User: What surface does this minibinder cover on its target, a peptidyl-prolyl cis-trans isomerase from Bacteroidota?

Target: MSWRFILLCVLGLGALNACNKDDDDAEPQLPPAEQLAIDIKVIEDYLAAEGLSAEKTSSGLHYIIKEAGDGNHPSPTDSVEVKYTGYLTDKTLFDRTLPAQTVVFSLSRVIPGWTEGIPLLETGGGKGTLLLPSHLGYGNNPPQGSVIGRNEVLIFDVTLLSIK

Starting binder: MLHPFPFFLPLAEALGADDVTATPYEDEDGQVYDFTFPDGEVVQVVIGDADRRIRLRLLHEDEEKAREYLAKLRERFPGYDLELI

Predicted structure:
Amino acid sequence: MSWRFILLCVLGLGALNACNKDDDDAEPQLPPAEQLAIDIKVIEDYLAAEGLSAEKTSSGLHYIIKEAGDGNHPSPTDSVEVKYTGYLTDKTLFDRTLPAQTVVFSLSRVIPGWTEGIPLLETGGGKGTLLLPSHLGYGNNPPQGSVIGRNEVLIFDVTLLSIK
Amino acid sequence: MLHPFPFFLPLAEALGADDVTATPYEDEDGQVYDFTFPDGEVVQVVIGDADRRIRLRLLHEDEEKAREYLAKLRERFPGYDLELI
Repeated sequence: MSWRFILLCVLGLGALNACNKDDDDAEPQLPPAEQLAIDIKVIEDYLAAEGLSAEKTSSGLHYIIKEAGDGNHPSPTDSVEVKYTGYLTDKTLFDRTLPAQTVVFSLSRVIPGWTEGIPLLETGGGKGTLLLPSHLGYGNNPPQGSVIGRNEVLIFDVTLLSIK
Repeated sequence: MLHPFPFFLPLAEALGADDVTATPYEDEDGQVYDFTFPDGEVVQVVIGDADRRIRLRLLHEDEEKAREYLAKLRERFPGYDLELI
């Protein structure tokens, strides 16, 4: 049973024969702490299914260092050159760079999970996996043209090339 | 509003941009991608998510190339209004 997809499909009100409100198919939004707990369980179930271990920060960010870099870490306000692959817990790809492509991001203007997580990697080709609870991603307001649903956990494989 | 805005791959595919450096940023018109090709060409794509608009600018105006890009962008983003700027 899919976690968020089932929640998205469930609500009408419990005794529908008396209710004619125009919002009866809306999914209720959970309190932030309750949503975070659900997202952390999603991440930990994913890690267990994949046979992976990750570090966890106080924000709920999970990360895995896969390859060391040159020992230099960007600050949360640096611009960084990266390669990345972004996917959901079912492995659905939502974005990536191809092998010859790079992207330069200002870490002051990215999703909170990148602002916190990319500095944990090292430049010079350091690699890691970032597993984001939804509040560190797009939360309840994903971009309309993407496959990312509301309150979705995001996973990024990132190679950190340089600070710009 | 916030990067990575998950449109890099479909934008790069539409532009045939297999070997680029992208510089995404945000301005008052939306999410901007400056694609810098190895030959120095820059193609700018501006995505207005709230108004469902995509605007395309080529550094050197080339109407046939622009129409090719817009046609591919329309295929990948059917719910967006597309224009050349």

Advisor: It covers an aromatic pocket around Phe105, Trp114 and Phe156, the nearby Asp95 and Pro143, and an exposed strand from Gln101 to Val104. Throughout, residues numbered 84 or above are the target's, and lower ones the binder's. The structures and binding effects may be plausible, but all are computed, not measured.

User: What does P6A+F8M do?

Advisor: It is predicted to bind worse. In the binder's opening loop, Ala6 keeps Pro143 but loses Ser146 and Ile148. In the first helix, Phe8 lies against Arg96, Thr97, Gln101 and Val103, whereas Met8 reaches only Val103. Either loss could matter.

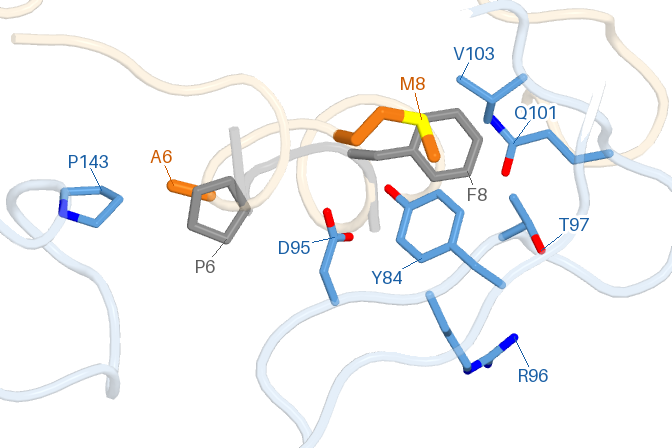
P6A+F8M near target Asp95, Val103 and Pro143, with old side chains gray, new ones orange and target residues blue. In every panel, a dashed line is a polar contact in that particular model; the discussion ignores those that don't recur across predictions.

User: And H3L+L9A?

Advisor: This variant ranks higher and becomes the parent. Leu3 meets Tyr138, giving up histidine's contact with Phe105 and backbone bonds to Arg109 and Ile111. Ala9 leaves Arg96 but keeps its backbone hydrogen bond to Asp95. These contacts don't explain the gain.

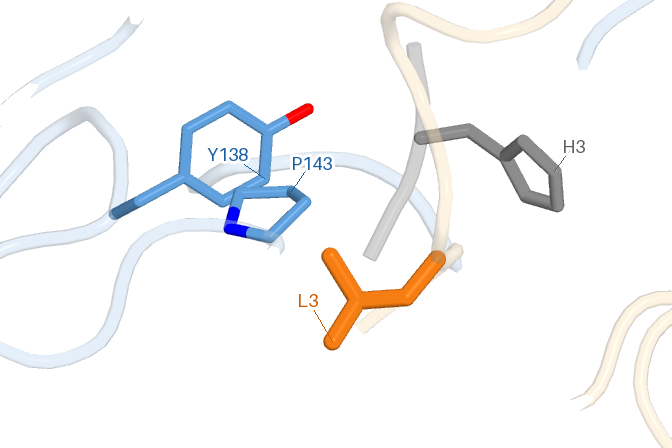
H3L near target Tyr138 and Pro143, with the old binder laid onto the new pose.

User: What about F5E+P24S?

Advisor: It is predicted to bind far worse, and no reliable pose emerges. In the parent, Phe5 rests against Trp114, Tyr138 and Phe156, and Pro24, on the first strand, covers Val103 and Phe105. Polar replacements probably suit these greasy surfaces poorly.

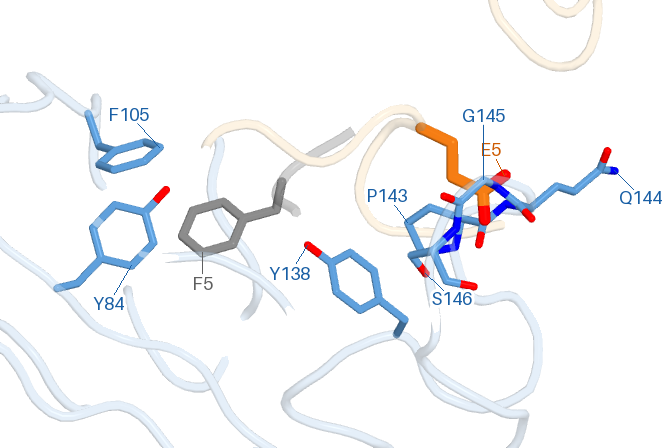
F5E near target Tyr84, Phe105 and Tyr138, with the variant laid onto the earlier pose.

User: How does L3H+K72A fare?

Advisor: The modelled interaction gets stronger, so both swaps carry forward. The restored His3 touches Tyr138 as leucine does, and position 72, in the second helix, has no lasting target contact either way. Phe5 gains Tyr84 and Phe7 gains Pro143, perhaps through an indirect shift.

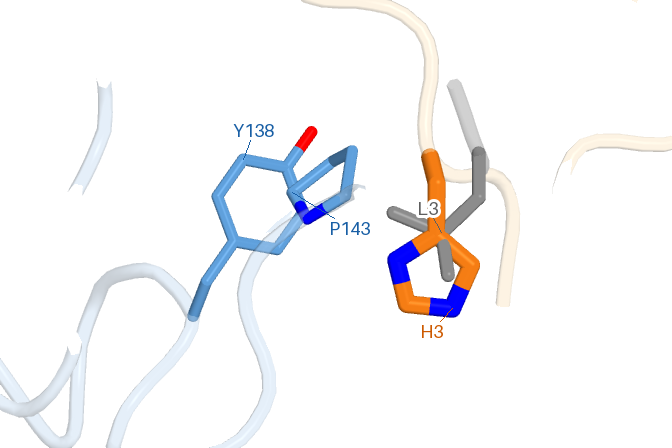
L3H beside target Tyr138 and Pro143.

User: And H3L+A22I?

Advisor: This is predicted to be very damaging, leaving the pose uncertain. Ala22 sits against Val103 while its backbone pairs with Thr102 and Val104, so branched isoleucine may crowd the paired strands. Leu3 has already appeared in a well-ranked variant, which points toward Ile22 without isolating it.

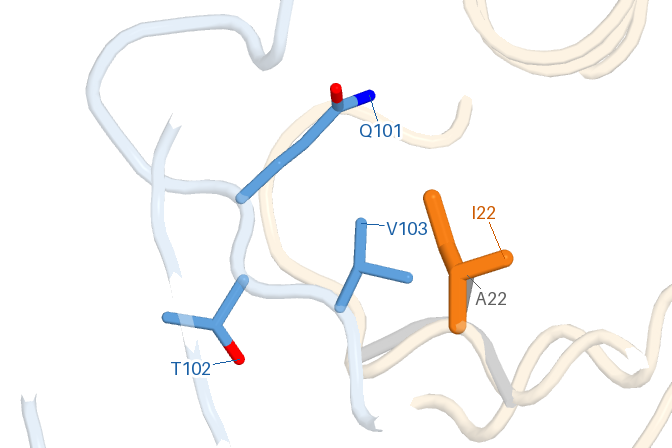
A22I beside target Gln101, Thr102 and Val103.

User: What happens with F5Y+F7L?

Advisor: The pair is predicted to be tolerated, and the parent stays. Tyr5 trades the pocket for Pro143, while Leu7 leaves Pro143 and only grazes Asp95. Leu2 gains Val110, Ile111 and a backbone bond to Tyr138, so a rearranged loop may compensate.

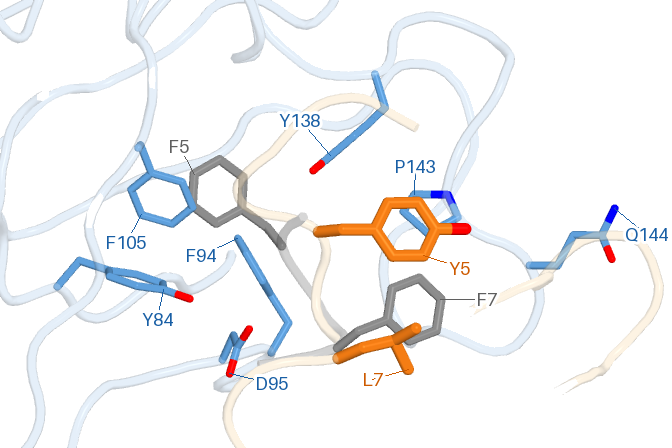
F5Y+F7L near target Tyr84, Asp95, Phe105 and Pro143.

User: And H3Q+V20P?

Advisor: It ranks far lower, with no dependable pose. Val20's backbone hydrogen-bonds with Thr102, and proline, lacking an amide hydrogen, probably disrupts that strand pairing. Replacing His3, which touches Tyr138, may contribute.

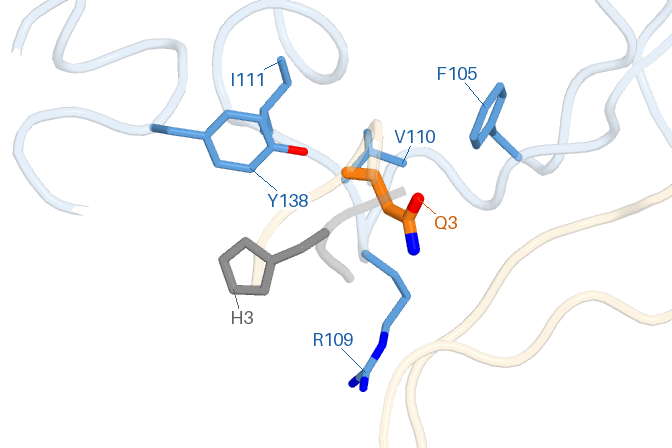
H3Q near target Arg109, Ile111 and Tyr138, with the variant laid onto the earlier pose.

User: How about H3L+V20F?

Advisor: The modelled interaction gets much weaker, and the binder's placement is unclear. Phenylalanine can still make backbone bonds, so its bulk may be the difficulty beside Thr102, although His3 changes too.

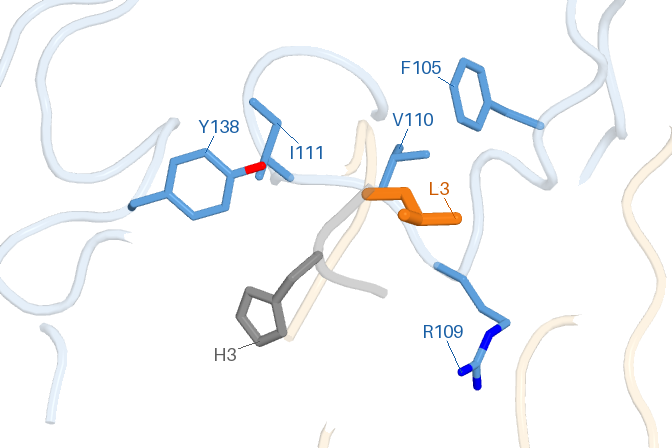
H3L near target Phe105, Ile111 and Tyr138.

User: What does F5L+A17L do?

Advisor: It is expected to hurt badly. Phe5 nestles among Tyr84, Phe94, Phe105, Ile111, Trp114, Tyr138 and Phe156, but Leu5 touches only Tyr138 and Pro143. Leu17, in a loop, preserves the backbone bond to Gln101. Leaving the pocket may be costly, yet Tyr5 also leaves it with little effect, so that cannot be the whole explanation.

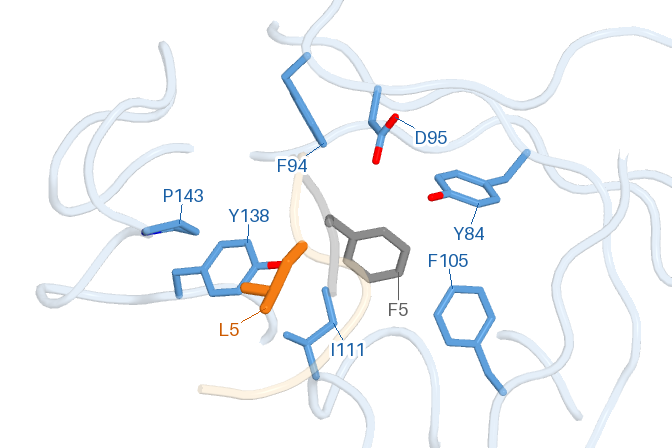
F5L near target Tyr84, Phe105, Tyr138 and Pro143.

User: And P6I+P24V?

Advisor: This variant is predicted to bind better and becomes the parent. Ile6 keeps Pro143 and Ser146 and adds a backbone bond to Asp95. Val24 loses Val103 but stays against Phe105 and pairs its backbone with Val104. Replacing each proline frees an amide hydrogen, which plausibly allows the new bonds, though neither swap can be credited alone.

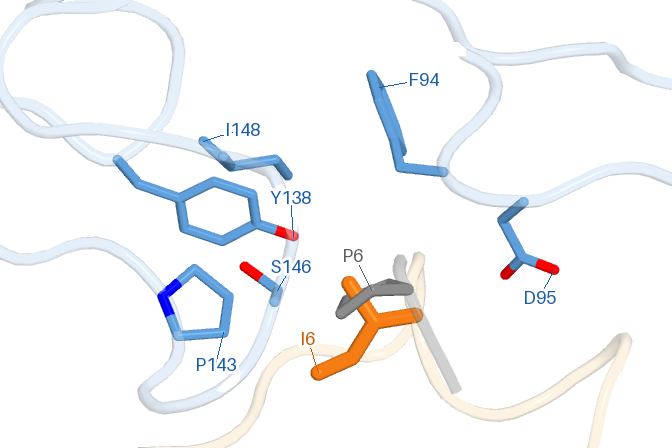
P6I near target Asp95, Pro143 and Ser146.

User: What about A9R+D18E?

Advisor: It ranks lower. Arg9 keeps the Asp95 bond and reaches Leu93, but brings positive charge close to Arg96, a likely repulsion. Ile6 also loses its Asp95 bond. In the loop before the strand, Glu18 rests on Leu98, which Asp18 only brushes.

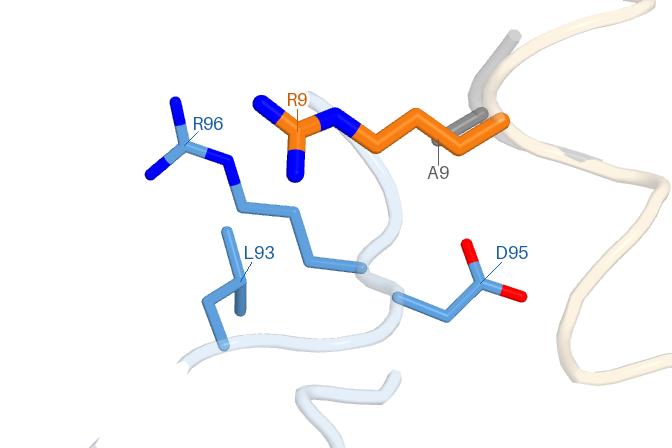
A9R beside target Leu93, Asp95 and Arg96.

User: And A9L+V20F?

Advisor: Predicted binding is far worse. Leu9 retains the Asp95 bond and touches Arg96 and Leu98. Phe20 leans on Gln101 and still pairs with Thr102, but loses the parent's backbone bond to Ala100. Both variants carrying Phe20 fare very poorly, suggesting that a large ring fits badly here.

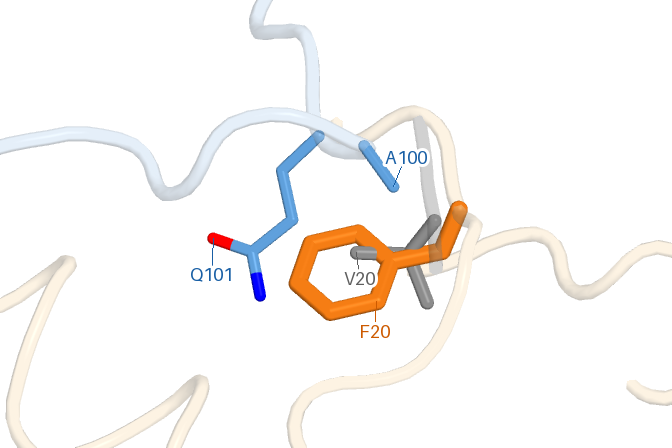
V20F beside target Ala100 and Gln101.

User: How does F8G+V24A fare?

Advisor: It is predicted to be severely damaging, with no trustworthy pose. Glycine removes the ring lying across Arg96, Thr97, Gln101 and Val103, and may loosen the helix. Alanine offers Phe105 less nonpolar surface than valine does.

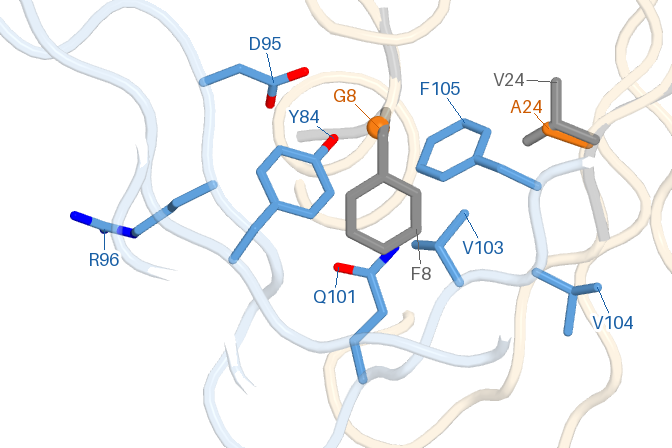
F8G+V24A near target Arg96, Gln101, Val103 and Phe105.

User: And F8V+D18G?

Advisor: The modelled interaction gets weaker. Val8 keeps Thr97 and gains Tyr84 and a backbone bond to Asp95, but loses Arg96, Gln101 and Val103. Gly18 bonds with Gln101's backbone, while Ala17 and Val20 lose their bonds to Gln101 and Ala100. The new contacts apparently don't make up for the old.

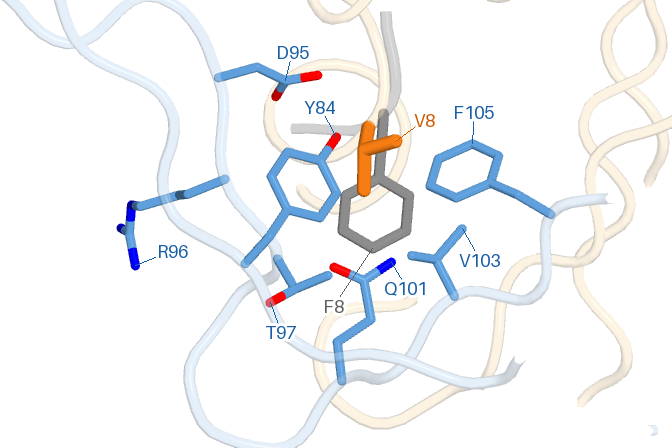
F8V near target Tyr84, Asp95, Thr97 and Val103.

User: What about P4K+I6E?

Advisor: It ranks about level, so the parent stays. Pro4 only skims Tyr138, whereas Lys4 touches Pro143. Glu6 leaves Pro143, keeps the Asp95 bond, meets Phe94 and Ile148, and hydrogen-bonds to Ser146 and Val147's backbone. The cost of taking a charged group out of water may offset those bonds.

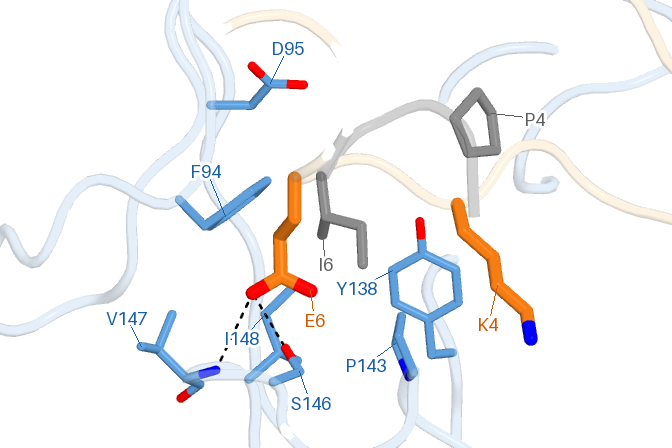
P4K+I6E near target Asp95, Pro143, Ser146 and Val147.

User: Which design is best overall?

Advisor: The one carrying P6I+L9A+P24V+K72A. It is predicted to bind far better than the starting design, with a confidently modelled interface.

Final binder: MLHPFIFFAPLAEALGADDVTATVYEDEDGQVYDFTFPDGEVVQVVIGDADRRIRLRLLHEDEEKAREYLAALRERFPGYDLELI

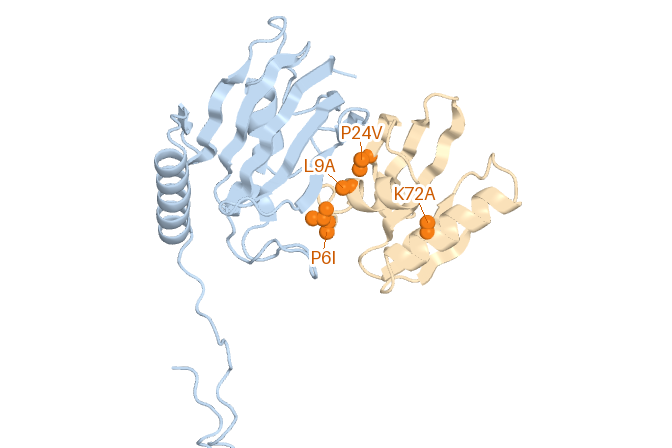
The final complex, with the target pale blue, the binder pale orange and side chains that differ from the start as orange spheres.

User: So what does this target want from a binder?

Advisor: The predictions favor two aromatic anchors and a paired strand, though every swap comes with a partner, so single-position preferences are inferences. Phe5 fills the pocket around Trp114 and Phe156, with tyrosine tolerated in a rearranged loop. Phe8 spans the patch from Arg96 to Val103. Positions 6 and 9 offer backbone bonds to Asp95, with isoleucine or glutamate workable at 6 and small alanine favored at 9.

Along the target's strand, the predictions favor compact Val20 and Ala22, Thr21 hydrogen-bonding to Thr102, and Val24 pairing with Val104 while covering Phe105. They disfavor glutamate or leucine at 5, shrinking Phe8, positive charge at 9 beside Arg96, proline at 20, bulk at 20 or 22, and very small side chains at 24.